The target was a CBS domain-containing protein from Persicobacter, possibly a single domain of it.

Target sequence: MNFKPARKEPEVNRYQYEKVTRFMNKSLVTISPNENAFDAMDFLLEKRISGAPVLDVSGKLIGIITESDFLRMVLDRAYDNHPVRGNLVKDYMTTDLTTVHSDMDLFDVAQMFTRSPYKRFPVLENGKLLGLVSRRDILKAALLVKSTTW

Starting minibinder: DDDDDDLDDELDDDDRRRRRERLRRLVEAAERLLEKIRSNSRGKAELIRILRKLLRFLLRALRGEGDPDAEYDEYFDAAQAALDDDDDDDDQ

All structures and effects on binding below were predicted by computation, not measured.

Step 1 was L59V, in the binder's third helix, where the leucine lay against target F38, D42 and F70. Against the starting design, the edit was predicted to leave a far poorer binder. The variant could not be placed reliably on the target. Valine is shorter and less suited to a helix, and this interface may have had too little support elsewhere to absorb the change. The starting design remained the working design.

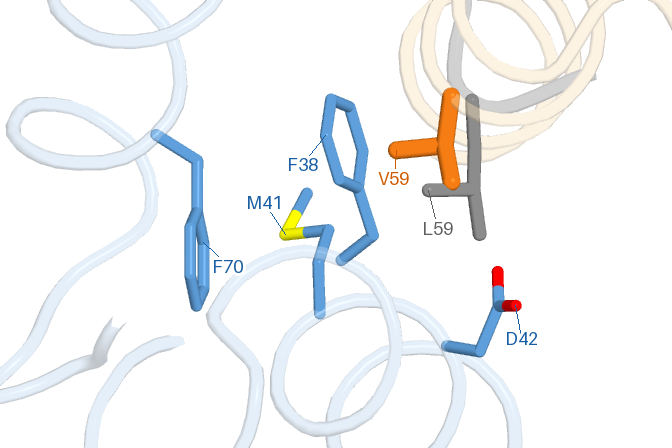
L59V beside target F38, M41, D42 and F70, with the old side chain gray, the new one orange and target residues blue. Dashes in these pictures mark polar contacts in a single prediction; some don't hold up in repeat predictions, and the text doesn't count them.

Step 2 was L34I+R56W. In the second helix, L34 only grazed target E67, S68 and L71, while R56, in the third, rested on target L45 and hydrogen-bonded to its backbone. After these edits, the binder was predicted to hold the target more loosely than the working design did. No dependable binding arrangement emerged. Tryptophan may have been unable to reproduce arginine's hydrogen bond, but the isoleucine could also have been responsible. Both edits were dropped.

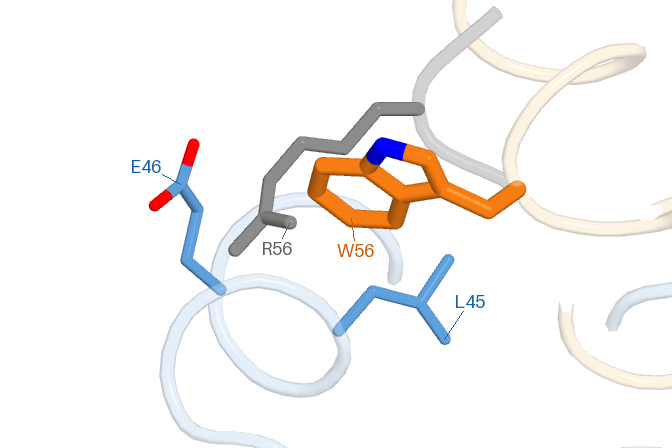
R56W with target L45 and E46.

Step 3 was V27A, at a second-helix position touching target L71, V74 and L75. With this edit, the target was expected to find the binder a tighter partner. Alanine kept V74 and L75 but no longer reached L71. Elsewhere, binder R52 gained a salt bridge to target E67, and binder R24 lost its hydrogen bond to the backbone of target A78. A smaller, helix-favoring residue probably let the helix settle more comfortably against this hydrophobic patch. V27A entered the working design.

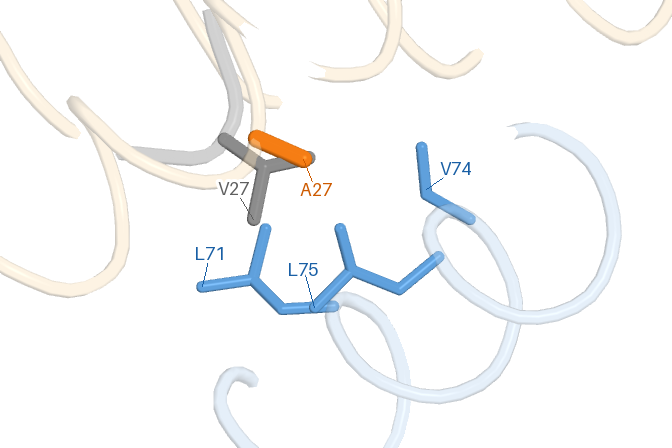
V27A with target L71, V74 and L75.

Step 4 was G43E, in a binder loop where the glycine had no lasting contact with the target. Binding was predicted to be much poorer, and the variant found no convincing position on the target. The contacts did not explain this. Glycine allows backbone angles that other residues resist, so it may have been needed for the turn between the second and third helices. G43 was retained.

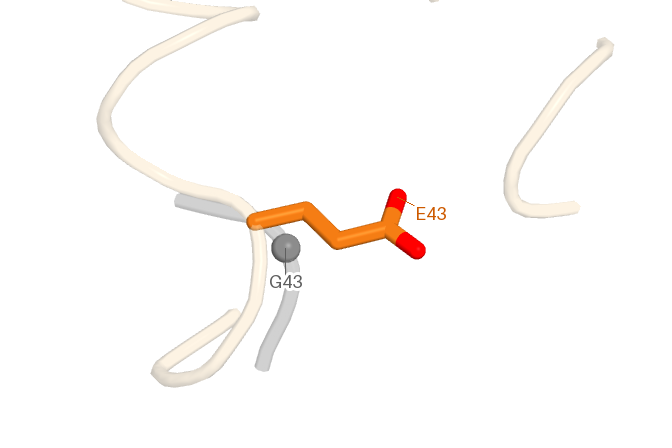
G43E, with no target residue near enough to draw.

Step 5 was D90E, in the binder's C-terminal tail, which made no steady target contact at this position. The variant was expected to bind about as tightly as the working design. Glutamate also stayed clear of the target, and this swap between acids probably mattered little. Binder L62 lost touch with target F70, as did binder R63 with target F38, without evident cost. The edit was not kept.

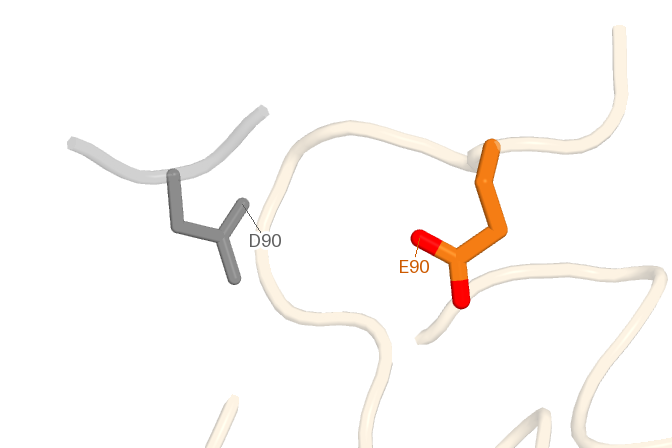
D90E, with the old binder laid onto the new pose and no target residue near enough to draw.

Step 6 was E31F, in the second helix, where the glutamate leaned on target L71. Against the working design, the edit was predicted to give a better binder. Phenylalanine kept L71 and extended to target S68, R72 and L75. A broad nonpolar ring likely suited these leucines better than a charged group did, and it could also lie along the arginine side chain. E31F was carried forward.

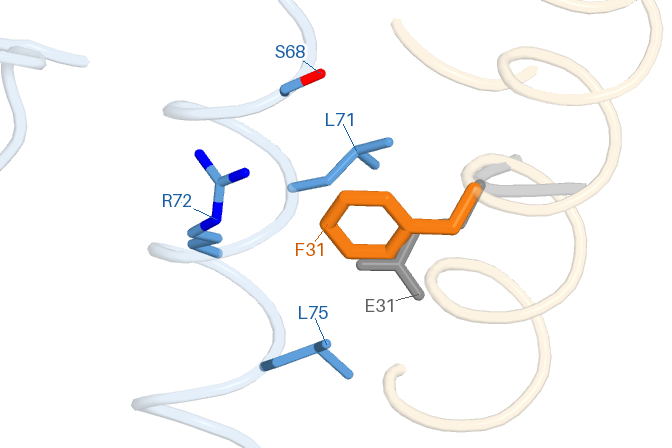
E31F with target S68, L71, R72 and L75.

Step 7 was R20D+L59N. R20, in the second helix, touched target A78, and L59 still lay against target F38, D42 and F70. After these edits, the binder's predicted hold on the target was far looser. D20 merely brushed target N81, N59 kept only F38, and binder L58 and L62 both came away from target F70. Asparagine was probably too polar for the aromatic patch, and aspartate put a negative charge near target D80, though the two effects could not be separated. Neither edit was kept.

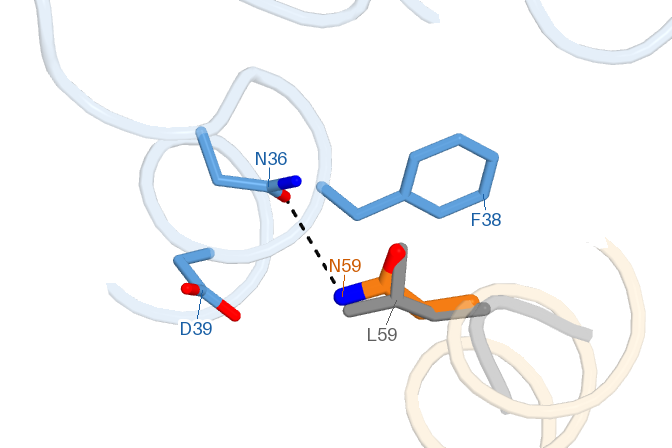
L59N with target N36, F38 and D39, the old binder laid onto the new pose.

Step 8 was R20Y+A30G, both in the second helix, where R20 touched target A78 and A30 touched target L71. The target was expected to find this variant a tighter partner. Y20 spread across target A78, Y79 and D80, while G30 was left only just in reach of L71. The tyrosine ring may have covered the end of the target helix and the following loop more fully, and glycine may have eased a close fit. Neither edit was tested alone, and both joined the working design.

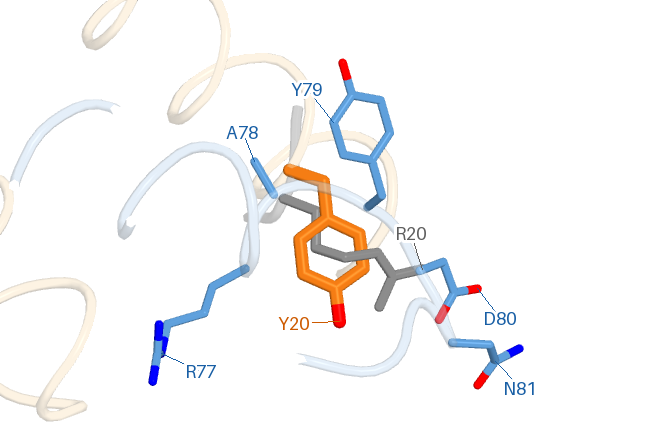
R20Y with target R77, A78, Y79, D80 and N81.

Step 9 was D6E, at a first-helix position with no regular target contact. Predicted binding was comparable to that of the working design. The glutamate did not engage the target either, which fitted a site outside the interface whose charge was unchanged. D6 stayed.

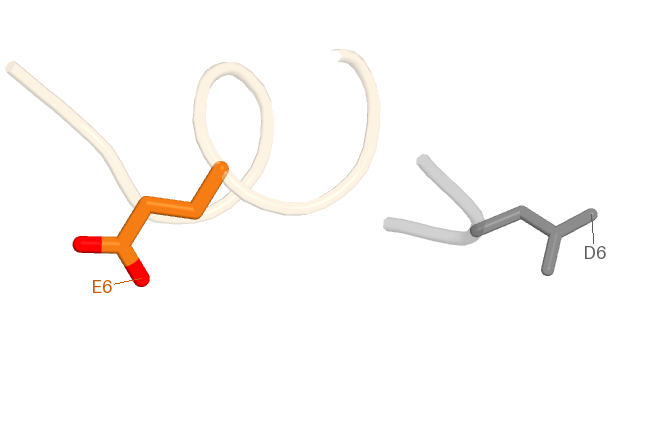
D6E, with the old binder laid onto the new pose and no target residue near enough to draw.

Step 10 was F31L, replacing the ring that sat against target S68, L71, R72 and L75. This variant was expected to bind more weakly than the working design. Leucine kept only L71 and R72. Binder E28 picked up target L75 and binder L34 picked up target L71, but binder Y20 slipped off target Y79 and D80. Hydrophobicity alone apparently did not match phenylalanine, whose larger, flat surface probably filled the site better. F31 was retained.

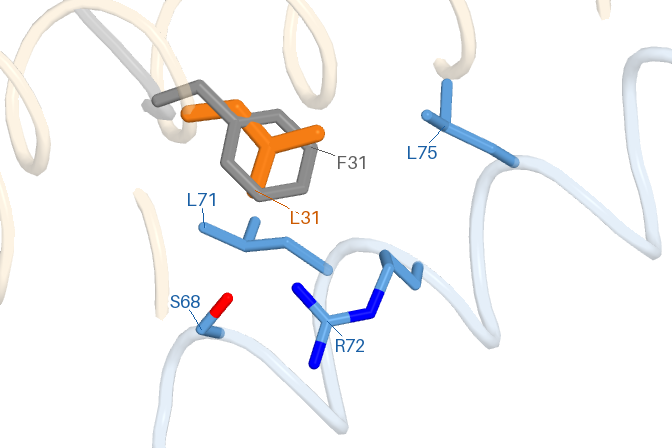
F31L with target S68, L71, R72 and L75.

Step 11 was D3P, near the start of the first helix, where the aspartate had no steady partner on the target. The edit was predicted to leave the binder essentially unchanged in strength. Proline made no lasting contact either. It often disrupts helices, but was probably tolerated this close to the N-terminus. The working design stayed as it was.

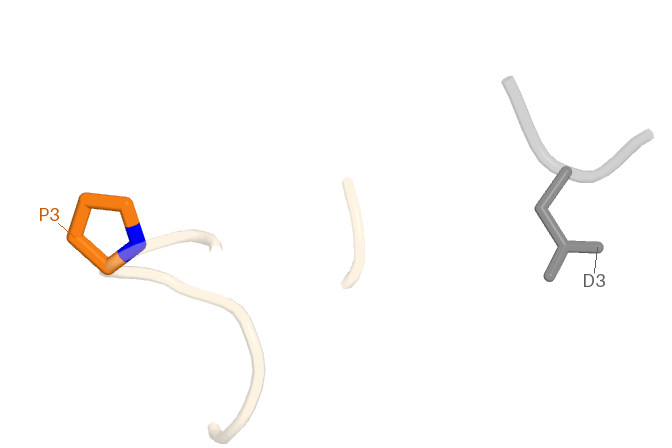
D3P, with the old binder laid onto the new pose and no target residue near enough to draw.

Step 12 was A27I+R63D. A27 sat against target V74 and L75, while R63, in the third helix, touched target F38 and formed salt bridges with target D39 and D42. After these edits, the binder was predicted to hold on much more loosely, and no trustworthy complex was obtained. Isoleucine restored branched bulk where alanine had outperformed valine, and aspartate would have faced acidic residues with a like charge. Either could have accounted for the result, and both were discarded.

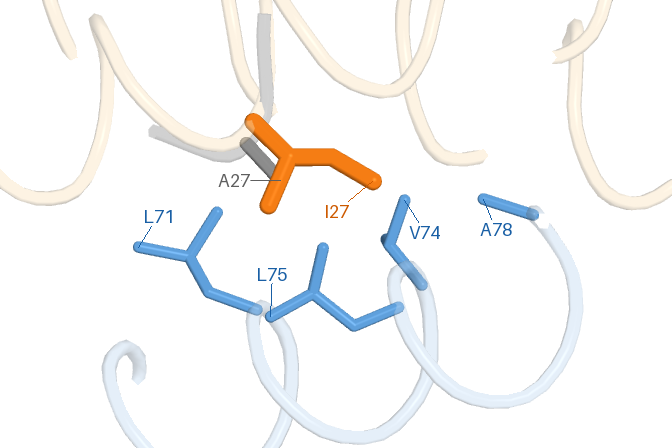
A27I with target L71, V74, L75 and A78, the variant laid onto the earlier design's pose.

Step 13 was R24E, in the second helix. The arginine ran along target L75, A78 and Y79, and by now again hydrogen-bonded to the A78 backbone. The target was expected to find the variant a looser partner. Glutamate kept only L75, although binder L34 gained contact with target L71. The shorter, acidic side chain could not donate a hydrogen bond to a backbone carbonyl, and that loss, with its reduced reach, was the likely cause. R24 stayed.

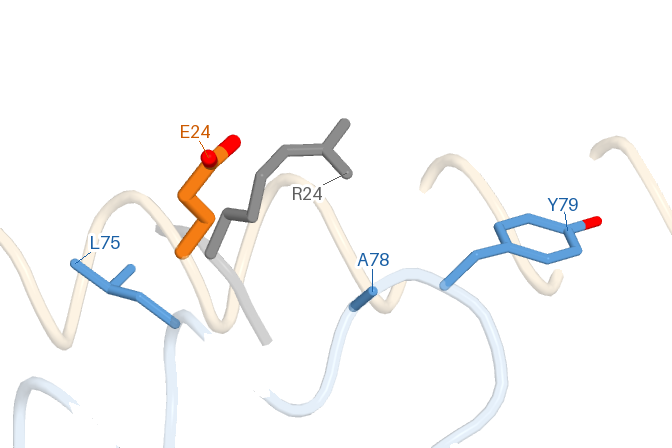
R24E with target L75, A78 and Y79.

Step 14 was D4F, at a first-helix site lacking any consistent target contact. Binding was predicted to be about the same. The phenylalanine found no partner on the target, suggesting that an aromatic ring offered nothing without a surface to lie against. The edit was not adopted.

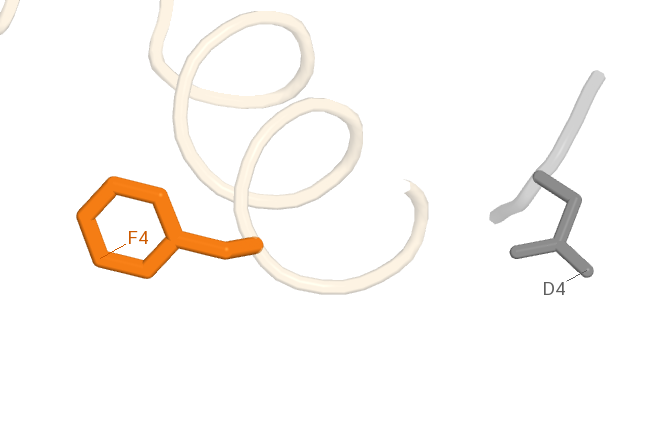
D4F, with the old binder laid onto the new pose and no target residue near enough to draw.

Step 15 was R38D+L59V. R38, in the second helix, touched target K119, and L59 touched target F38, D42 and F70. The variant was expected to bind about as tightly as the working design. D38 stayed against K119 and formed a salt bridge with it. V59 kept F70 and met target M41 in place of F38 and D42, while binder R52 lost its salt bridge to target E67. L59V alone had been very costly in step 1, so either the new charge pair compensated or the edits adopted since then had made the interface more forgiving. Neither edit was carried forward.

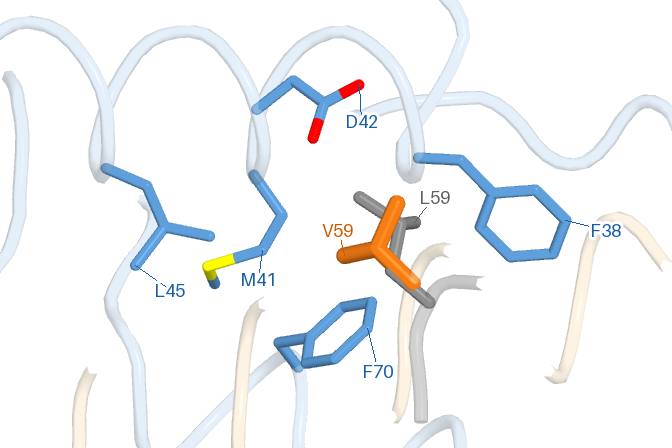
L59V with target F38, M41, D42, L45 and F70.

Step 16 was G30W+L34Q, both in the second helix, where G30 lightly touched target L71 and L34 rested on target S68. Against the working design, the pair was predicted to leave a far poorer binder. Its placement on the target was too uncertain to read contacts from. Tryptophan probably could not fit where only alanine and glycine had sat, though the polar glutamine may also have contributed. Both edits were dropped.

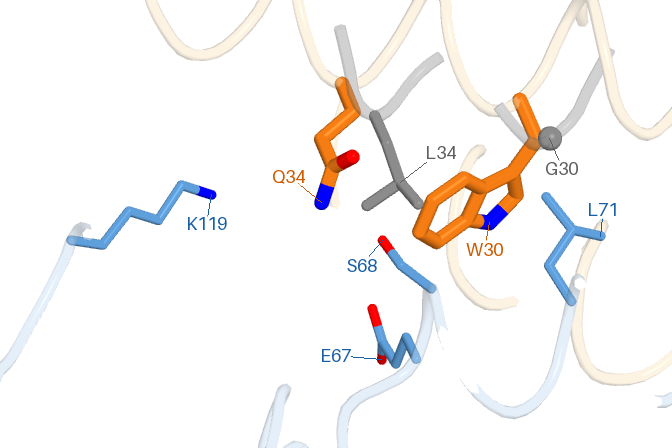
G30W+L34Q with target E67, S68, L71 and K119.

Step 17 was R24E+I37Y, again in the second helix. R24 lay along target L75, A78 and Y79 with its hydrogen bond to the A78 backbone, and I37 just skimmed target K119. After these edits, the binder's predicted grip was much looser. E24 again kept only L75, Y37 pressed against K119, and binder Y20 lost target Y79. R24E alone had cost less in the same working design, so the tyrosine appeared to add to the penalty despite its closer contact, perhaps by crowding the edge of the interface. Neither edit was kept.

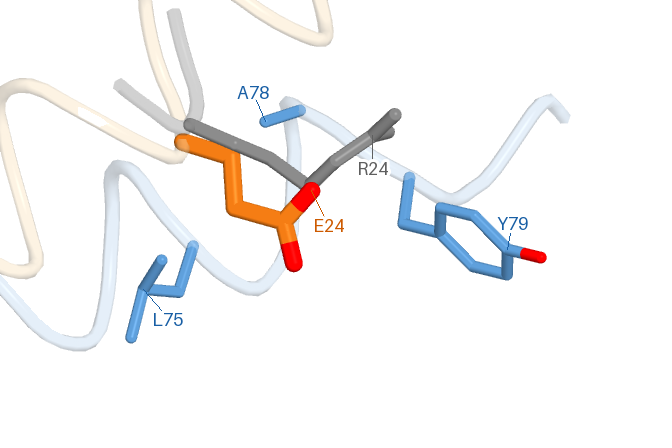
R24E with target L75, A78 and Y79.

The best design overall was the one reached in step 8, carrying R20Y+V27A+A30G+E31F. It was predicted to bind far better than the starting design, and its interface was modelled with confidence.

Final sequence: DDDDDDLDDELDDDDRRRRYERLRRLAEAGFRLLEKIRSNSRGKAELIRILRKLLRFLLRALRGEGDPDAEYDEYFDAAQAALDDDDDDDDQ

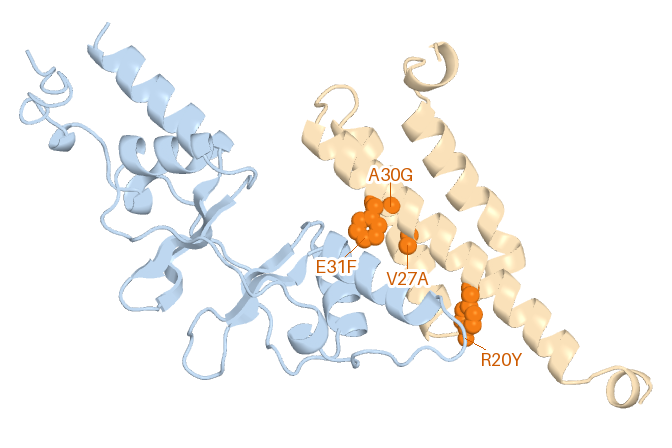
The final complex, with the target pale blue, the binder pale orange and side chains that differ from the start as orange spheres.

The predictions favored a binder that covered the target's hydrophobic surface at F38, L45, F70, L71, V74 and L75 with two helices, flanked by arginines. On the binder's second helix, they favored a small residue at 27, phenylalanine at 31 and arginine at 24, which reached the backbone of target A78. Tyrosine at 20 and glycine at 30 were favored as a pair, and binder R16 formed a salt bridge with target D80.

On the third helix, binder L55, L58, L59 and L62 supplied the nonpolar face around target F70. Binder R52 and R56 hydrogen-bonded to the backbone of target R48 and L45 respectively, while R52 paired with target E67 and R63 with target D39 and D42. Of these binder residues, only L59 was ever changed alone, so the others' roles rested mainly on modelled contacts.

The predictions argued against glutamate at binder positions 24 and 43, and against shrinking F31 to leucine. Valine at 59 was a risk that depended on its surroundings. With less certainty, since the evidence came from paired edits, they disfavored bulk at 27, 30, 37 and 56, acids at 20 and 63, and asparagine at 59. Edits at binder positions 3, 4, 6 and 90 made no appreciable difference to predicted binding.